# Antibody mutations against a DUF1488 family protein

The antibody Fv studied here covers a surface of strands, loops and helix on a DUF1488 family protein from Comamonadaceae. All structures and outcomes come from a predictive model, and real binding may differ.

Target sequence: MTLAFTSGRYSFTPFVNTHPQAGFIARLSIRSGQGVSSHDRVLTFSPHFGTEASALRYAFEQARLWLGARAGSIH

Starting design: VH: EVQLQQSGTVLARPGASVKMSCEASGYTFTGYPMHWLKKRPGQGLEWIGTITPSSGSASYNQRFKGKAKLTAVTSTSTAYMELSSLTNEDSAVYYCTRQGGGGGGLEAFDYWGQGTTLTVSS VL: DIQMTQTTSSLSASLGDRVTISCRASQDLDGWLTWYQQKPDGTVKLLIYYASNLASGVPSRFSGSGSGTDYSLTISNLEQEDVANYFCQQFDDGRATFGGGTKLEIK

Modelled complex:
């Protein structure tokens, strides 16, 4: 299950790592630029989840909030 | 109201160990990574490491591996840092700080403790 | 590691002034640059994230700008409460590095 999307010049890729005791750990890649000028920021979130799907949804929601906060700060 | 309350000033001898605390309140402790930073006079801040309280996993700046140990106790919403084999170079102010959520800077530290001063003297 | 440089270590200005504090990174940050205020009593507050986004509760006289390797914090209509140390930060994959800070004083 993949909740990857693009918005403007950014590509957002939610992904998941497994942890033997914590279950599923939500992570997010935010990529911008092209070729050798590309930029990729990877974030690891503190909450963990019982399913891959719930971890992916969490990372997706964090990406959406990041986008909204950026737009909402312009006056 | 989010607060990070750090433990008090520590005076220590070279070679000793110290464990300092950062008690969180006003938010879900396990929902946010916690970072530790070092500040010496006349120098910029140094990042020591991060703990994810939900899993107890920690990651460290290479320069602090073996020097610092990060732990968290979720039942008391408290993060800890232990510094070992103290030298004069460990004399500094140490901060705990919370990494923000998606609503306002995932990459930023949105709330900071007041700092714990450590003085190592012979 | 990415090095963050603030070449101006201290700055003196008058009430009501507009001041600009600079920060340079050793690599392109693509806007992933954060500003903090450290008051004389040691308390630290988040001011600006992602180069230009104002954090909650921060007065609008603060603004951030820049791109690539060069970033700026601007304080307009300077007030007494703005006496502080201002420092920049980059954050990548759980790792942070910081500028050395710029102390702002009022004459």
């Amino acid at each position: 299950m993949t909740l990857a999307f693009t918005s403007g010049r950014y590509s957002f890729t939610p992904f998941v790592n497994t942890h033997p005791q914590a279950g599923f750990i939500a992570r997010l890649s935010i990529r911008s630029g092209q070729g050798v000028s590309s930029h990729d920021r990877v974030l690891t979130f503190s909450p963990h989840f019982g399913t891959e799907a719930s971890a992916l949804r969490y990372a997706f929601e964090q990406a959406r909030l990041w986008l909204g906060a950026r737009a909402g700060s312009i006056h | 109201e989010v607060q990070l309350q750090q433990s008090g000033t520590v005076l220590a001898r070279p070679g000793a160990s110290v464990k300092m605390s950062c008690e969180a309140s006003g938010y879900t402790f396990t929902g946010y990574p916690m970072h530790w930073l070092k500040k010496r006079p006349g120098q910029g801040l140094e990042w020591i490491g991060t703990i994810t309280p939900s899993s107890g996993s920690a990651s460290y700046n290479q320069r602090f591996k073996g020097k610092a140990k990060l732990t968290a106790v979720t039942s008391t919403s408290t993060a800890y840092m232990e510094l070992s084999s103290l030298t004069n170079e460990d004399s500094a102010v140490y901060y705990c700080t919370r990494q923000g959520g998606g609503g306002g800077g995932l990459e930023a530290f949105d709330y900071w403790g007041q700092g714990t001063t450590l003085t190592v003297s012979s | 590691d990415i090095q963050m440089t603030q070449t101006t270590s201290s700055l003196s200005a008058s009430l009501g002034d507009r001041v600009t504090i600079s920060c340079r990174a050793s690599q392109d940050l693509d806007g992933w640059l954060t500003w903090y205020q450290q008051k004389p009593d040691g308390t630290v507050k988040l001011l600006i994230y992602y180069a230009s986004n104002l954090a909650s509760g921060v007065p609008s006289r603060f603004s951030g700008s820049g791109s690539g390797t060069d970033y700026s914090l601007t304080i307009s209509n300077l007030e007494q409460e703005d006496v502080a140390n201002y420092f920049c930060q980059q954050f990548d994959d759980g790792r942070a590095t910081f500028g050395g800070g710029t102390k702002l004083e009022i004459k």

Numbering is sequential along each chain, with no antibody scheme applied. Each candidate is made from the running best and compared with it.

## Heavy-chain T30I + P53Q and light-chain D93V

What happens when these three loop positions change together?

Prediction: The candidate is predicted to bind far worse, with no reliable pose. Originally, heavy-chain Thr30 hydrogen-bonds through its backbone to target Ser46, which heavy-chain Pro53 grazes, while light-chain Asp93 forms a salt bridge with target Arg27. No single mutation can be blamed.

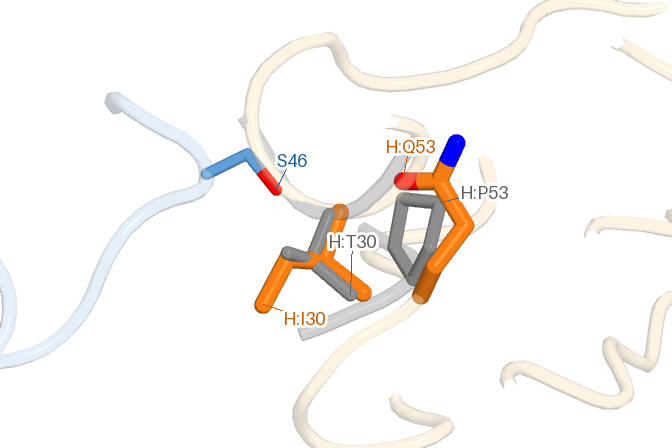
Heavy-chain T30I + P53Q overlaid on the earlier pose near target Ser46, with old side chains gray, new ones orange and target residues blue. These views use one predicted model apiece and draw its polar contacts as dashes; some don't hold up in repeat predictions, and the text doesn't count them.

## Heavy-chain G102L

How does leucine fare in place of this CDR-H3 glycine?

Prediction: It is inferior by the score. The glycine backbone hydrogen-bonds to Gln62 and Trp66 of the target helix, whereas leucine yields no dependable pose. A greasy side chain may disturb that close polar approach.

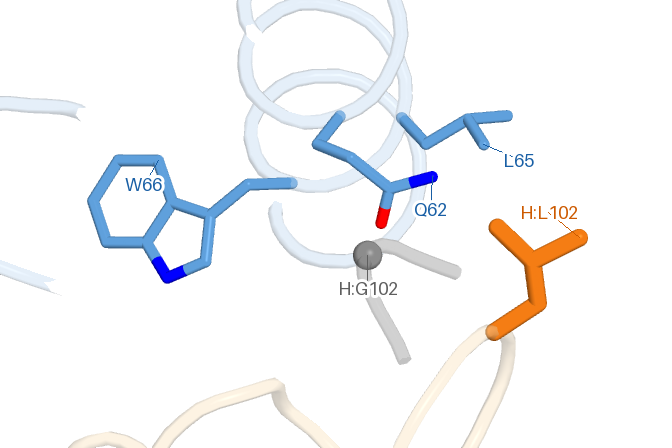
Heavy-chain G102L overlaid on the earlier pose beside target Gln62, Leu65 and Trp66.

## Heavy-chain G101N

What does asparagine do one position earlier?

Prediction: This mutation is predicted to be helpful and joins the running best. Glycine and asparagine both only brush target Gln62, so the contacts do not explain the gain.

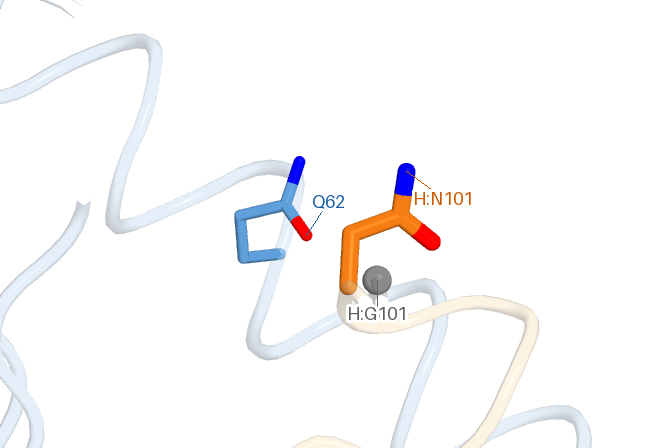
Heavy-chain G101N near target Gln62.

## Heavy-chain G102I

How does isoleucine compare with glycine at position 102?

Prediction: Binding is far less likely, by the model. The pose becomes uncertain, and with it the backbone bonds to target Gln62 and Trp66. Like leucine, isoleucine is hydrophobic, and branching near the backbone may restrict the loop further.

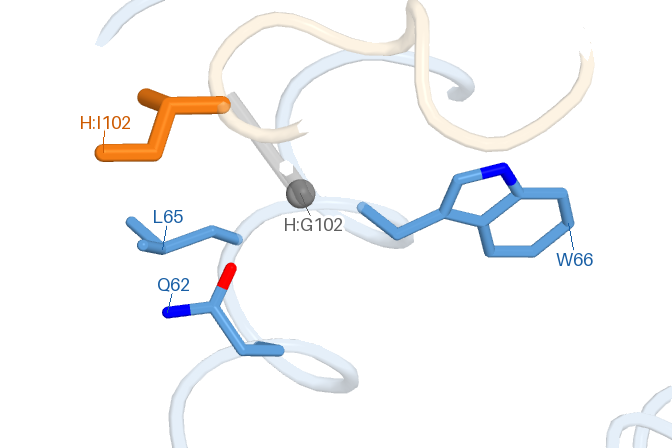
Heavy-chain G102I beside target Gln62, Leu65 and Trp66.

## Heavy-chain G31I + Y32P and light-chain S52K

What follows from changing three residues that only skim the target?

Prediction: The set is predicted to be very harmful, leaving no trustworthy pose. Heavy-chain Gly31 and Tyr32 lie by target Ser46, and light-chain Ser52 by target Ser73. Isoleucine and proline could distort CDR-H1, but their effects cannot be separated from lysine's.

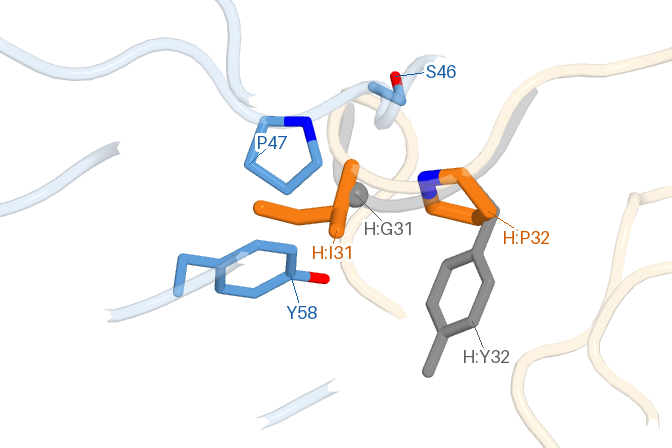
Heavy-chain G31I + Y32P overlaid on the earlier pose near target Ser46, Pro47 and Tyr58.

## Light-chain D30Y

What is the effect of trading this CDR-L1 acid for an aromatic ring?

Prediction: The candidate is far inferior by the score and cannot be placed confidently. Aspartate pairs with target Arg9, hydrogen-bonds to Ser32 and rests against His39. Tyrosine cannot supply the charge, a likely cause.

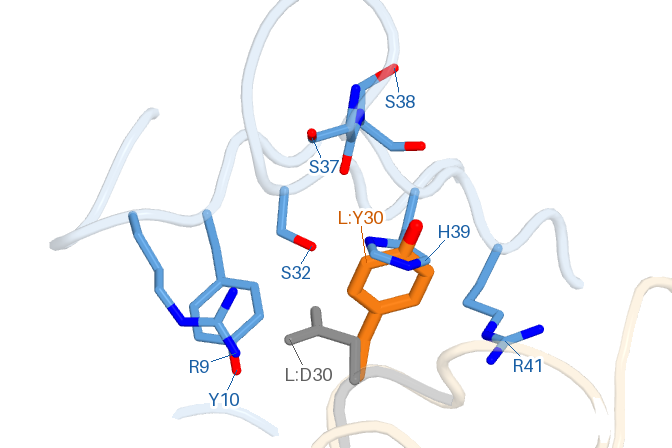
Light-chain D30Y overlaid on the earlier pose near target Arg9, Ser32 and His39.

## Heavy-chain P33H + G102D and light-chain D92E

How do a histidine and two acids perform together?

Prediction: They are predicted to bind better, and all three carry forward. Heavy-chain His33 keeps proline's packing on target Ser46 and adds a hydrogen bond to the Thr44 backbone. Heavy-chain Asp102 retains the backbone bond to target Gln62 but loses the one to Trp66, while light-chain Glu92 gives up aspartate's salt bridge with target Arg41. Heavy-chain Asn101 now reaches target Phe45 and Tyr58. Credit belongs to the set, though position 102 evidently accepts more than glycine.

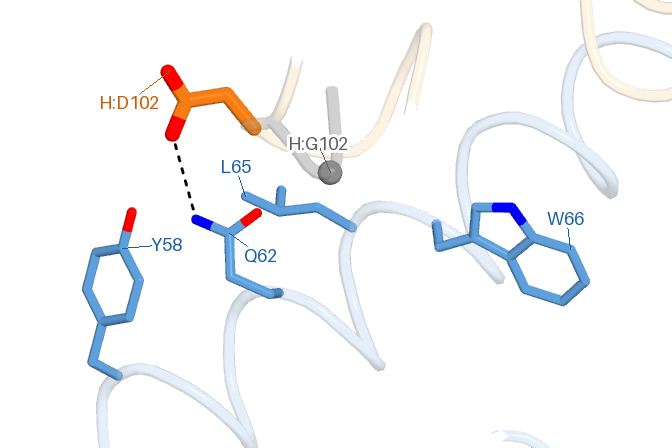
Heavy-chain G102D beside target Tyr58, Gln62, Leu65 and Trp66.

## Heavy-chain G31S and light-chain D30Y + G94N

How does the tyrosine fare alongside two glycine replacements?

Prediction: This candidate is predicted to bind worse. Light-chain Tyr30 still packs against target His39 but loses aspartate's links to Arg9 and Ser32, plausibly part of the cost. Heavy-chain Ser31 skims the target as glycine does, and light-chain position 94 has no lasting contact either way.

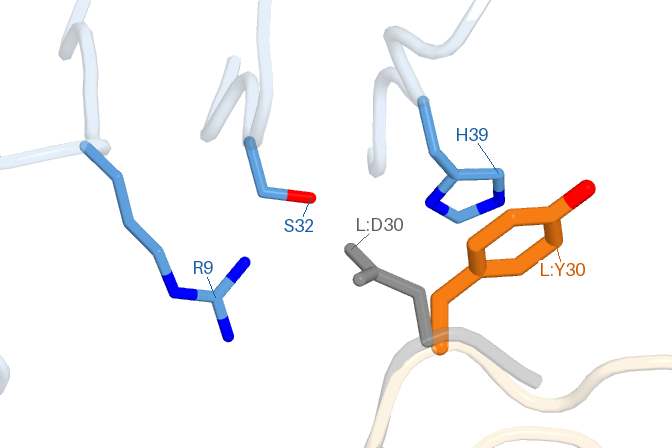
Light-chain D30Y near target Arg9, Ser32 and His39.

## Light-chain F91G

What does removing this CDR-L3 ring do?

Prediction: The candidate is superior by the score and becomes the running best. Position 91 loses its backbone bond to target Arg41, but heavy-chain Glu107 now packs against that arginine. Heavy-chain Tyr32 and light-chain Asp30 gain hydrogen bonds to target Ser46 and Tyr10, respectively. Removing bulk may let the loops settle differently.

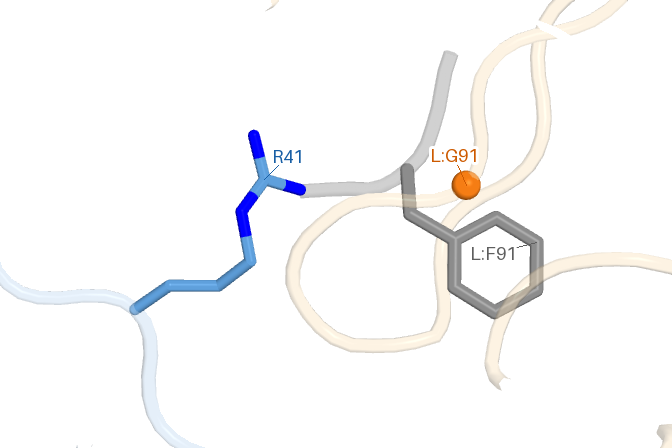
Light-chain F91G near target Arg41.

## Heavy-chain T30V + S54P + D102P

What comes of a valine and two prolines in the heavy-chain loops?

Prediction: The model finds binding much less likely and gives no convincing pose. The original heavy-chain residues all form hydrogen bonds: Thr30 to target Ser46, Ser54 to target Ser46 and His48, and Asp102 to target Gln62. Proline restricts the backbone and cannot donate such bonds, though no mutation is isolated here.

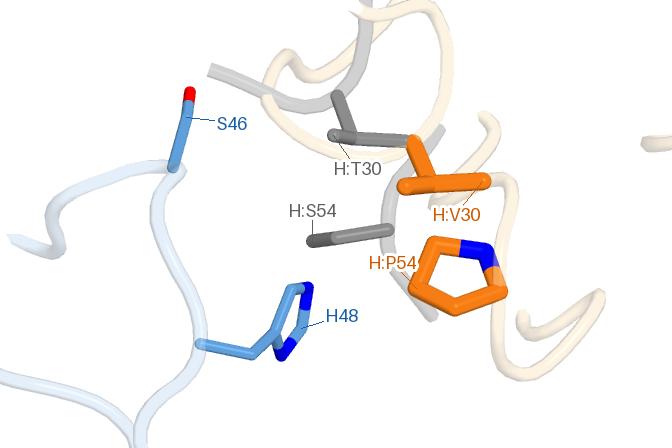
Heavy-chain S54P + T30V near target Ser46 and His48.

## Heavy-chain G104I

How does the design respond to a larger residue at this CDR-H3 position?

Prediction: The mutation is predicted to be very harmful. Unlike glycine, isoleucine packs against target Trp66, Ala69 and Arg70. However, heavy-chain Leu106 loses target Trp66 and heavy-chain Asp102 loses its bond to target Gln62, suggesting that the new packing displaces more useful contacts.

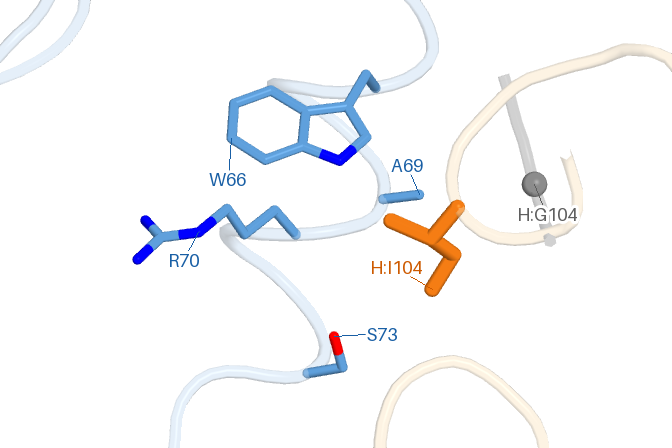
Heavy-chain G104I beside target Trp66, Ala69, Arg70 and Ser73.

## Light-chain G94N

What does this CDR-L3 asparagine do on its own?

Prediction: It is predicted to bind much worse. Asparagine reaches target His39, where glycine makes no lasting contact, but light-chain Tyr50 and Asn53 lose target Ala69, and heavy-chain Gly103 loses its bond to target Gln62. The antibody may shift against the helix.

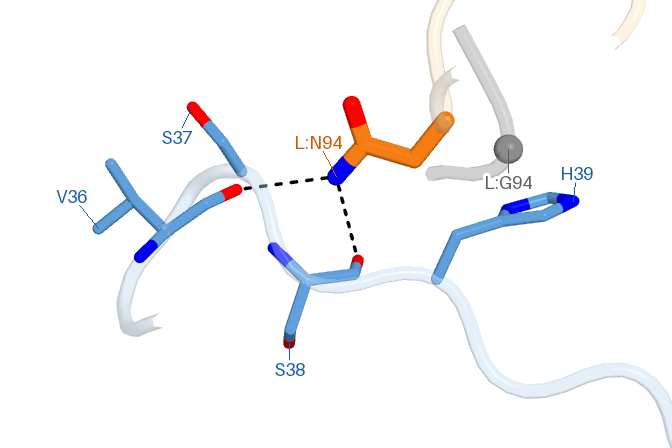
Light-chain G94N near target Ser38 and His39, with the old binder overlaid on the new pose.

## Light-chain D30N

What happens when this aspartate becomes its neutral amide?

Prediction: The result is far inferior by the score, with no reliable pose. In the running best, aspartate forms salt bridges with target Arg9 and Arg70 and hydrogen-bonds to Tyr10. Asparagine is nearly the same shape, so the negative charge probably matters, consistent with both tyrosine candidates.

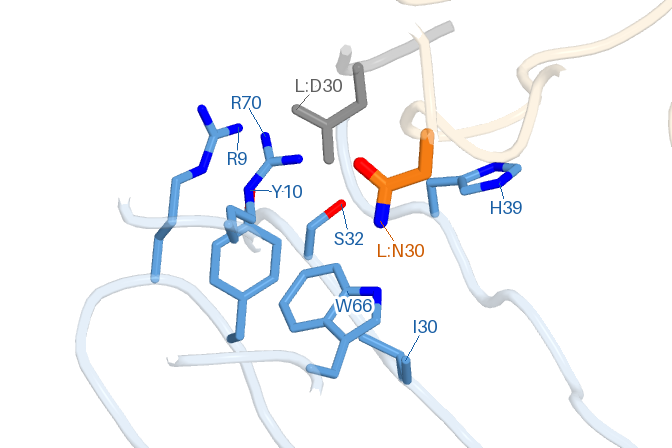
Light-chain D30N near target Arg9, Tyr10 and Arg70.

## Heavy-chain L106G

What is the effect of removing this CDR-H3 side chain?

Prediction: By the model, the candidate is far less likely to bind, and its placement is uncertain. Leucine nestles against target Leu43 and Trp66. Glycine presumably leaves that hydrophobic patch unfilled and loosens the loop.

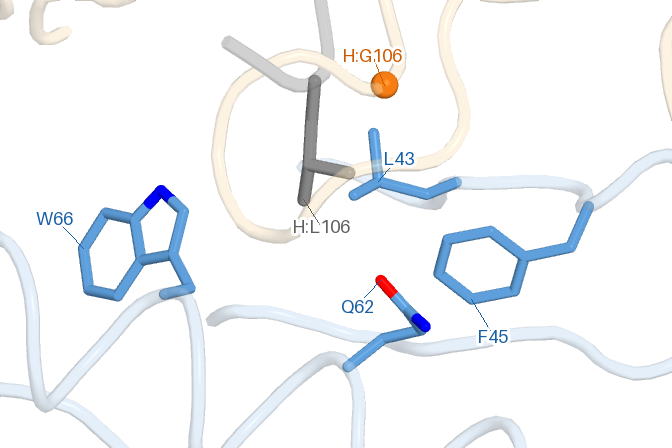
Heavy-chain L106G beside target Leu43, Phe45 and Trp66.

## Heavy-chain S54D

How does an acid compare with this CDR-H2 serine?

Prediction: It is predicted to bind far worse. Serine hydrogen-bonds to target His48 and the Ser46 backbone. Aspartate adds contacts with target Pro47 and the His48 backbone but drops the Ser46 bond, and heavy-chain Tyr32 loses its own bond to that serine. A small, neutral hydroxyl seems to fit this loop better.

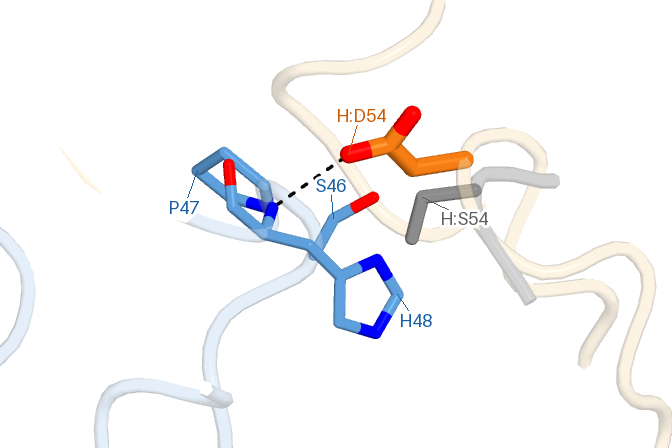
Heavy-chain S54D beside target Ser46, Pro47 and His48.

## Light-chain D93F

What does an aromatic ring do at this CDR-L3 position?

Prediction: The change is predicted to be very harmful, and no dependable pose emerges. Aspartate now only grazes target Val42, so its contacts do not explain the drop.

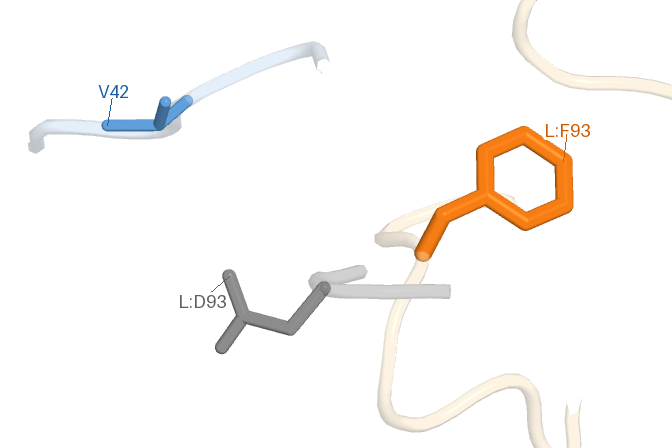
Light-chain D93F near target Val42.

## The overall best

The best design carries heavy-chain P33H + G101N + G102D and light-chain F91G + D92E. It is predicted to bind far better than the start, with a confidently modelled interface.

Final design: VH: EVQLQQSGTVLARPGASVKMSCEASGYTFTGYHMHWLKKRPGQGLEWIGTITPSSGSASYNQRFKGKAKLTAVTSTSTAYMELSSLTNEDSAVYYCTRQGNDGGGLEAFDYWGQGTTLTVSS VL: DIQMTQTTSSLSASLGDRVTISCRASQDLDGWLTWYQQKPDGTVKLLIYYASNLASGVPSRFSGSGSGTDYSLTISNLEQEDVANYFCQQGEDGRATFGGGTKLEIK

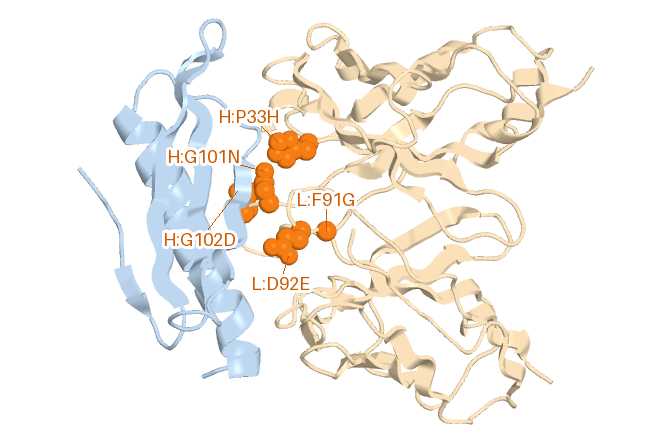
The whole final complex, with the target pale blue, the binder pale orange and side chains that differ from the start as orange spheres.

## What this target wants

The predictions favor acids facing the target's arginines. The clearest case is light-chain Asp30, between target Arg9 and Arg70. In the final model, heavy-chain Glu107 and light-chain Glu92 also both pair with target Arg41.

Hydrophobic bulk is favored at heavy-chain Leu106, against target Leu43 and Trp66. Light-chain Trp32 and Tyr50 also pack on that tryptophan, though neither is tested by mutation.

Around target Thr44, Ser46 and His48, the modelled interface uses hydrogen bonds from heavy-chain His33 and Ser54 and the backbones of heavy-chain Thr30 and Tyr32. The backbones of heavy-chain Asp102 and Gly103 hold target Gln62, with asparagine preferred to glycine at heavy-chain 101.

The predictions favor glycine at heavy-chain 104 and light-chain 91 and 94. They argue against branched hydrophobic residues at heavy-chain 102, aspartate at heavy-chain 54, phenylalanine at light-chain 93, and new contacts that come at the expense of those on the target helix.